The target is dihydroneopterin aldolase from Gammaproteobacteria, an enzyme of folate biosynthesis.

Target sequence: MKSQLTIKKLTLSVKLGHSVEERLYPQKVSIRIKLTFNGLLDACMNDDLASTLCYARLARAMQQFCDDRSFKLIEAFAYQLYQFIKTQLSDFLNDKITIFLCVTKNPPLSQLKHASFSIRD

Starting binder, a 63-residue minibinder: GREELQRRLRDASSRIWDEYQAEAERLGLTSDEALEPFKREMLAELRESRDRIRAEHAAEEAQ

Folding the sequences together gives this model.
């Protein structure tokens, strides 16, 4: 049996864009995350917060990751954010967690409305 | 501290961003050519806001 935790929309602020001007200031991006676990989490059986992933703590860590960085390419941001998520989940990786990450940006004052990039491992 | 500075910068950027995007939408501007003057003005306001916030934060830390 596999179980899944989904964060449908998490908003982060990140300096992301091809132009220098776009990278000087943080912009909002939308993040979708799906974590697939092999089997049931202990929290499912025990109603135990200590046995589960605190997604609020993960979200705060992800914003802190963004605060000190800038990216030209959404692909590079998505990949590096994905690697960061893996480091944050290291205590849970012994249970073989599968990660899906989708990053969506709505480019500012642009004919292009939405751009997305996804990673599935 | 640093976390508060980053929060202030993020909040100001988001507010300015939303205001210019909403105004461009209200005016029905959709092409990159029509949006360019708005983008230029937005970037100028973003720069001024960033500089002000950094100066204010530096003054607060010196107290």
């Amino acid at each position: 049996m596999k179980s899944q935790l989904t964060i449908k929309k998490l908003t982060l602020s990140v300096k992301l864009g091809h132009s220098v001007e776009e990278r000087l200031y943080p912009q909002k991006v939308s993040i979708r995350i799906k974590l697939t676990f092999n089997g049931l989490l202990d929290a499912c059986m025990n109603d135990d917060l200590a046995s589960t992933l605190c997604y609020a703590r993960l979200a705060r860590a992800m914003q802190q990751f963004c605060d000190d960085r800038s990216f030209k390419l959404i692909e590079a941001f998505a990949y590096q954010l994905y690697q960061f998520i893996k480091t944050q989940l290291s205590d849970f990786l012994n249970d073989k967690i599968t990660i899906f990450l989708c990053v969506t940006k709505n480019p500012p004052l642009s004919q292009l409305k939405h751009a997305s990039f996804s990673i599935r491992d | 501290g640093r976390e508060e500075l980053q929060r202030r910068l993020r909040d100001a950027s988001s507010r300015i961003w939303d205001e210019y995007q909403a105004e461009a939408e209200r005016l029905g501007l959709t092409s990159d050519e029509a949006l360019e003057p708005f983008k230029r003005e937005m970037l100028a306001e973003l720069r001024e806001s960033r500089d002000r916030i950094r100066a204010e934060h530096a003054a607060e830390e010196a107290q």

The site spans a target loop carrying Y25 and P26, the adjoining strand at Q27 and K28, a second loop from P108 to Q111, and an acidic patch at D67 and D68. The binder lays two helices across it. Both the structures and the verdicts on whether binding rises, falls or holds are computed rather than measured. Each variant makes one swap in the best design so far, and only improvements are carried forward.

With L43Y, affinity for the target is predicted to increase. On the binder's second helix, leucine rests against target E21 and Y25, and tyrosine keeps the same partners. Its broader ring presumably covers them better, with a hydroxyl suited to polar surroundings. This variant becomes the best design so far.

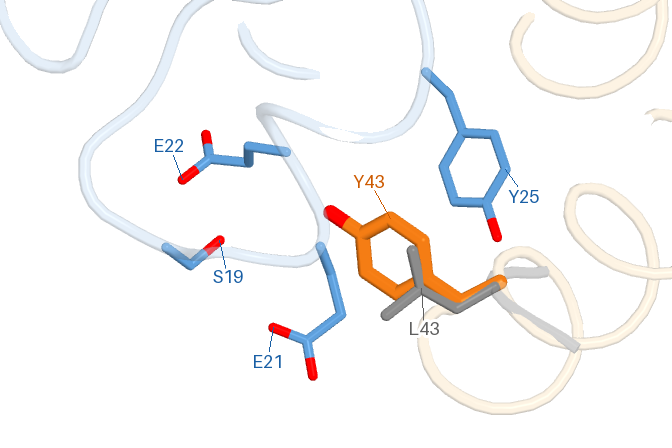
L43Y beside target S19, E21, E22 and Y25, with the old side chain gray, the new one orange and target residues blue. Each close-up shows one of several predicted models, with close polar atoms joined by dashes; a bond that most other predictions lack is treated as absent in the text.

Per the model, Q6M probably does not alter affinity. Glutamine, on the first helix, lies against target D67, and methionine does likewise. The two are similarly long and flexible, so the amide appears dispensable. The binder keeps Q6.

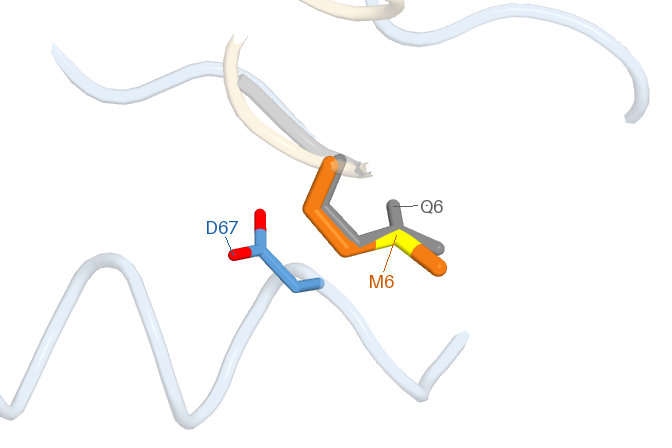
Q6M next to target D67.

If Y43N is introduced, binding is expected to weaken sharply. Asparagine only grazes target E21 and Y25, where tyrosine sits firmly, and binder S13 loses its contact with target P26. Taken with leucine, this suggests that position 43 needs reach and nonpolar surface, which a short amide cannot supply.

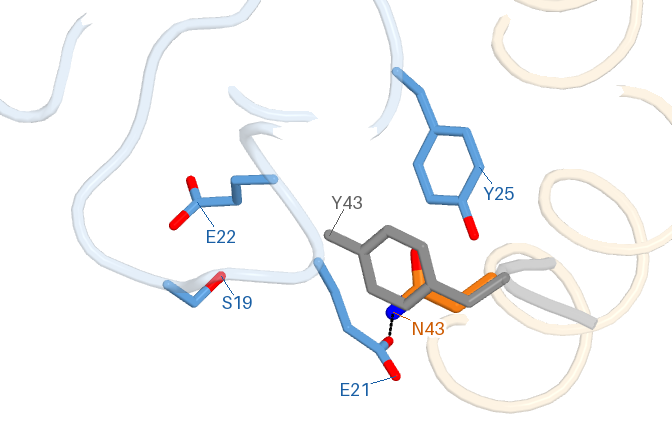
Y43N with target S19, E21, E22 and Y25.

Bearing Q6V, the binder is predicted to hold the target less strongly. Valine meets target D67 just as glutamine does, so the contacts do not explain the drop. A side chain that branches right beside the backbone may fit this helical position poorly.

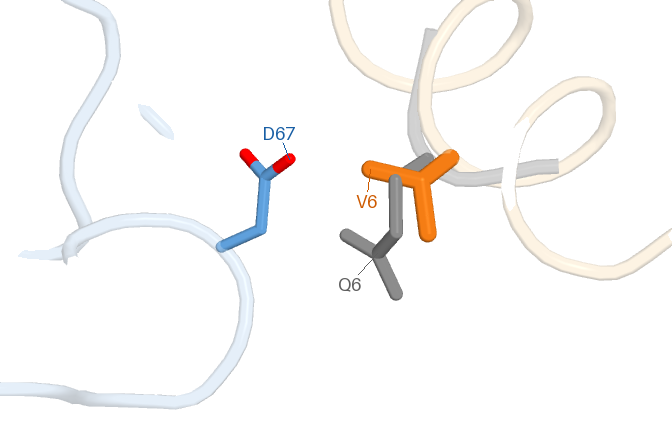
Q6V alongside target D67.

In the event of A24E, modelled affinity stays put. Alanine, on the first helix, just brushes target L109. Glutamate leans on that residue, hydrogen-bonds to its backbone and forms a salt bridge with target K113. However, binder Q21 loses its own hydrogen bond to the same backbone. That trade, plus the cost of taking water from a charge, may cancel the gain, and A24 stays.

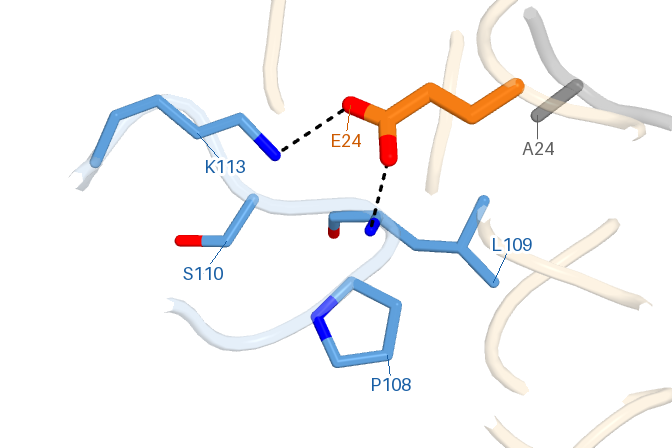
A24E near target P108, L109, S110 and K113.

The model suggests that Q6R lowers affinity. Arginine keeps glutamine's contact with target D67 and adds a salt bridge to target D68, but binder R2 loses its bridge to that same aspartate. Binder S13 also comes away from target P26. The arginines seem to compete for one partner, so the extra charge buys nothing.

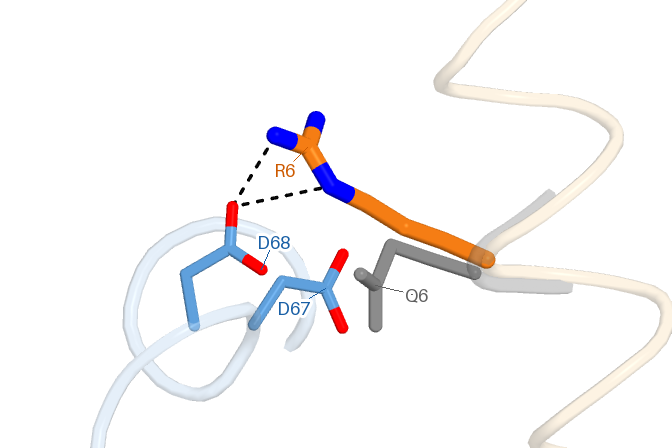
Q6R with target D67 and D68.

If R50F goes into the binder, binding is predicted to improve. Arginine, on the second helix, lies against target Y25, whereas phenylalanine covers both Y25 and P26. The hydrogen bond to the target P26 backbone also passes from binder W17 to binder S13. Tyrosine and proline offer largely nonpolar ring faces, which plausibly suit an aromatic partner better than a charged one. F50 joins Y43 in the best design so far.

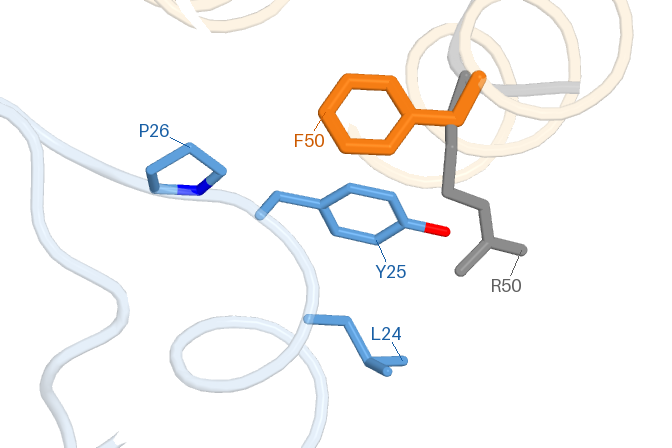
R50F beside target L24, Y25 and P26.

Carrying F38L, the binder is expected to bind with unchanged strength. Either side chain reaches target L109 from the second helix. Binder Y20 and M42 pick up contacts with target L109 and P108 respectively, while binder W17 loses target Q27. A smaller hydrophobic residue seems sufficient, but offers no advantage, so F38 remains.

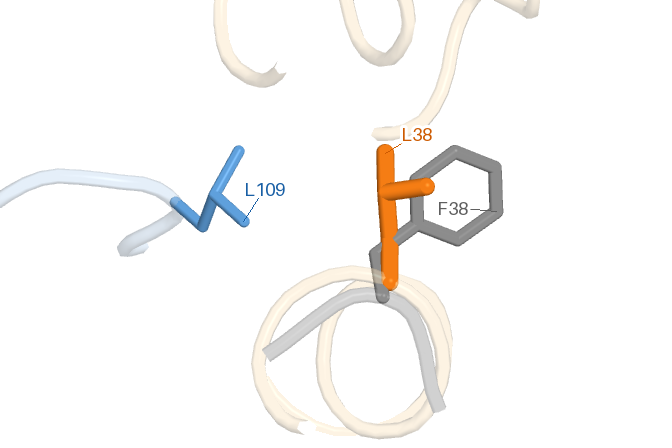
F38L next to target L109.

With F50A, computed affinity falls steeply. Phenylalanine spans target Y25 and P26, but alanine scarcely reaches Y25, and binder S13 loses its hydrogen bond to the target P26 backbone. Removing the ring probably leaves this patch uncovered, which argues that phenylalanine does more than rid the position of a charge.

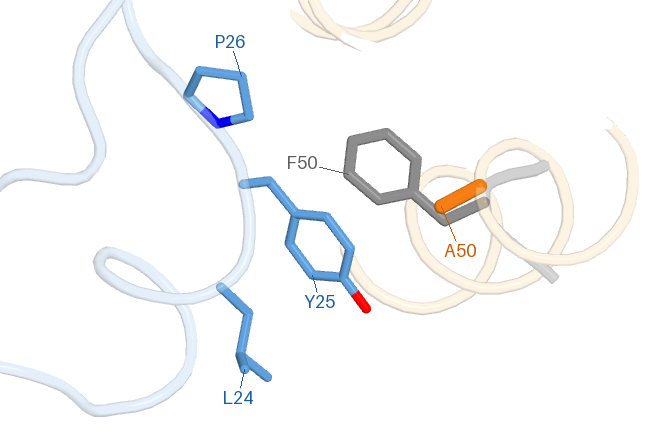
F50A with target L24, Y25 and P26.

Per the model, S14Q probably leaves affinity as it is. Serine, on the first helix, hydrogen-bonds to target K28, while glutamine simply rests against it. Binder W17 meanwhile regains its hydrogen bond to the target P26 backbone. It looks like an even exchange, and S14 is retained.

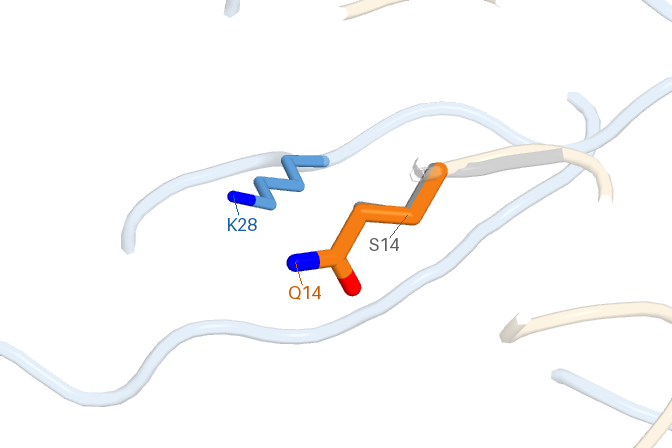
S14Q alongside target K28.

If L46W is introduced, binding is predicted to weaken greatly. Both residues contact target Y25 from the second helix, but tryptophan finds no new partner, and binder S13 no longer sits against target P26. The indole is probably too bulky for the space leucine fills, and props the surfaces apart.

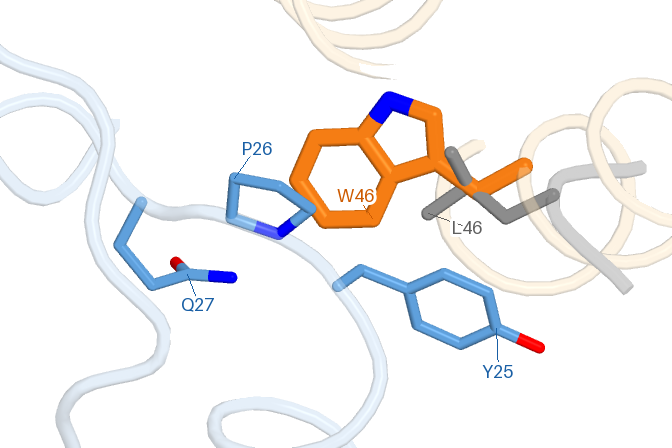
L46W near target Y25, P26 and Q27.

Bearing S13M, the binder is expected to bind far less strongly. Its serine, on the first helix, nestles against target P26 and hydrogen-bonds to that residue's backbone. Methionine touches target P26 and K28 but cannot donate that bond. New contacts from binder W17 to target K28 and from binder M42 to target P108 do not compensate. This looks like a tight spot suited to a small hydroxyl.

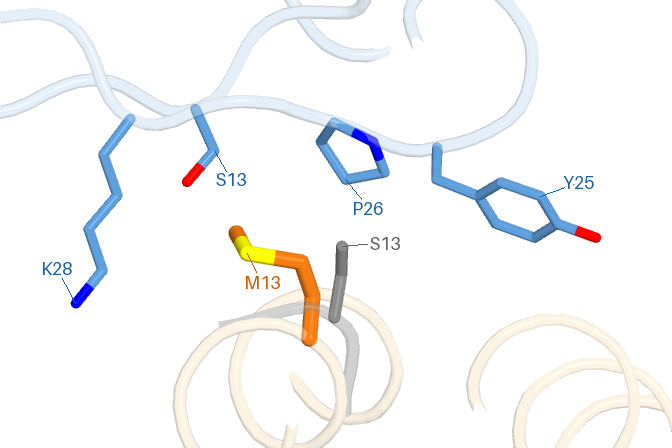
Binder S13M with the target's S13, Y25, P26 and K28.

In the event of R10A, predicted affinity drops a long way. From the first helix, arginine stretches along the target's S13, Q63 and D67 and forms a salt bridge with D67. Alanine only skims target S13 and P26, though binder Y20 gains a contact with target L109. Both charge pairing and length probably matter, but this swap removes them together.

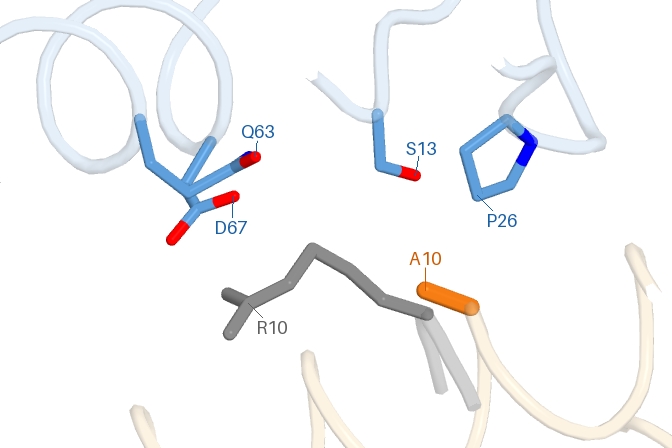
R10A among target S13, P26, Q63 and D67.

According to the model, F50E lowers affinity severely. Glutamate keeps the contact with target Y25 but gives up P26, and the hydrogen bond to that proline's backbone reverts from binder S13 to W17. With arginine, alanine and glutamate all trailing phenylalanine, the likely requirement is a broad, uncharged face.

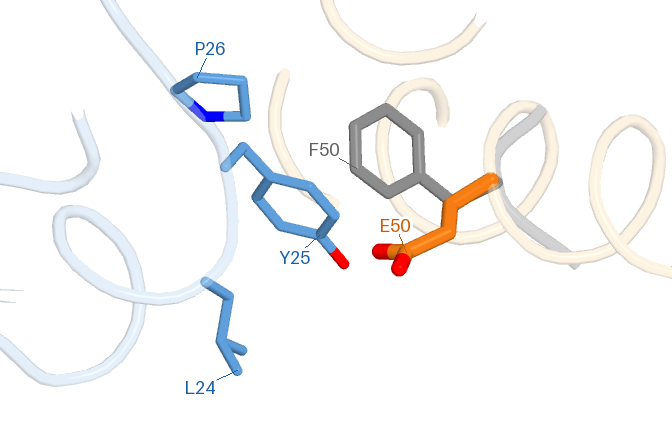
F50E beside target L24, Y25 and P26.

If the binder takes L35E, binding is expected to become much weaker. Like leucine, glutamate lies against target L109 and S110 from the second helix, but it brings a charge up to a greasy side chain, which is probably costly. Binder D32 also loses its close fit to target Q111 and a hydrogen bond to that residue's backbone. A new contact between binder Q21 and target L109 does not make up for it.

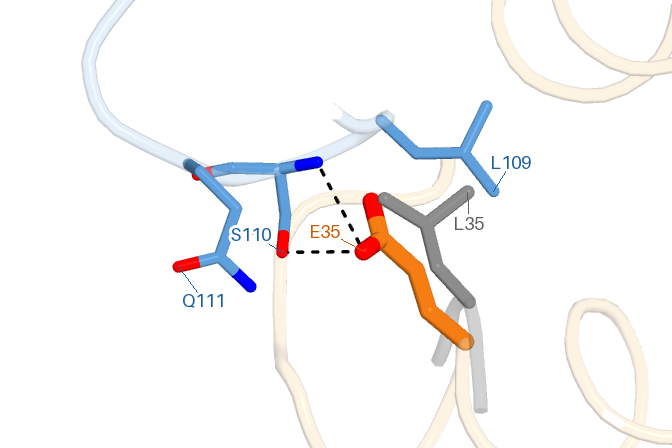
L35E with target L109, S110 and Q111.

With Q6N in place, the binder is predicted to bind about as strongly as before. Asparagine is shorter than glutamine yet still reaches target D67. Position 6 thus seems tolerant of neutral side chains that do not branch next to the backbone. Q6 stays.

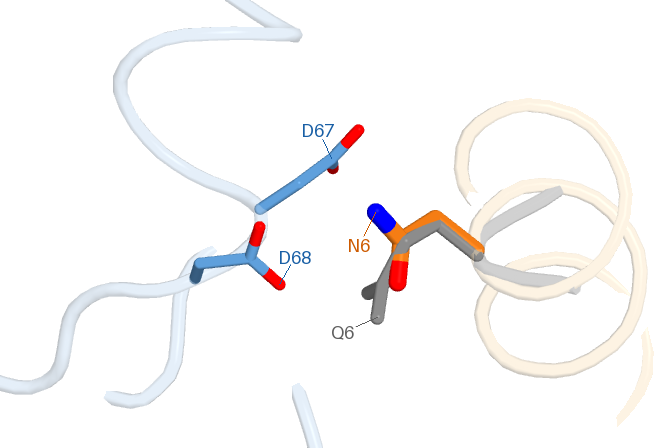
Q6N near target D67 and D68.

With W17M, affinity is expected to increase. Tryptophan, on the first helix, contacts target Q27 and P108. Methionine keeps both and adds target Y25, while binder M42 settles against target P108. A flexible chain may fit between the target's two loops more easily than a rigid indole. The swap is kept.

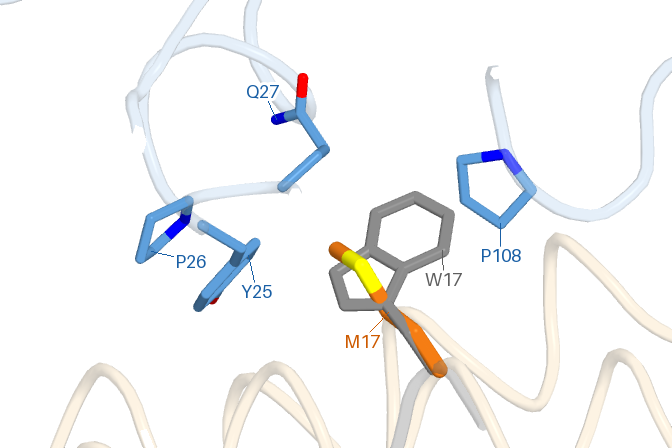
W17M among target Y25, P26, Q27 and P108.

Per the model, E56R probably has no effect on affinity. Neither side chain makes lasting contact with the target from this part of the second helix, which likely explains why even a charge reversal passes unnoticed. The binder keeps E56.

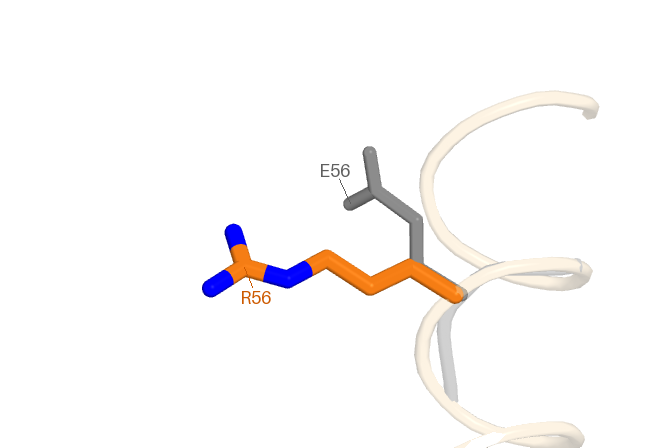
E56R, with no target residue close enough to be drawn.

The best design overall is W17M+L43Y+R50F. It is predicted to bind far better than the start, and its interface is modelled with confidence.

Final sequence: GREELQRRLRDASSRIMDEYQAEAERLGLTSDEALEPFKREMYAELRESFDRIRAEHAAEEAQ

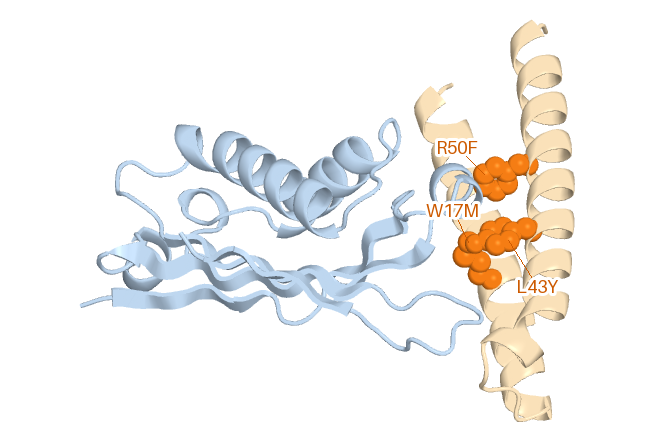
The whole final complex, with the target pale blue, the binder pale orange and the side chains of W17M+L43Y+R50F as orange spheres.

The predictions favor a binder that covers target Y25 and P26 with well-fitted nonpolar surface: aromatic rings at binder positions 43 and 50, leucine at 46 and flexible methionine at 17. Beside them, they favor a small serine at 13 to hydrogen-bond to the target backbone. On the flanks, they favor arginine at 10 to pair with target D67, and leucine at 35 against target L109. Binder positions 14, 24, 38 and 56 tolerate the swaps tried, while 6 accepts glutamine, methionine or asparagine but fares worse with valine or arginine.

What the predictions disfavor is extra bulk at binder positions 13 and 46, short side chains at 10, 43 and 50, and a negative charge at 35 or 50. An added salt bridge or hydrogen bond is also unlikely to help when it costs a neighbor its own.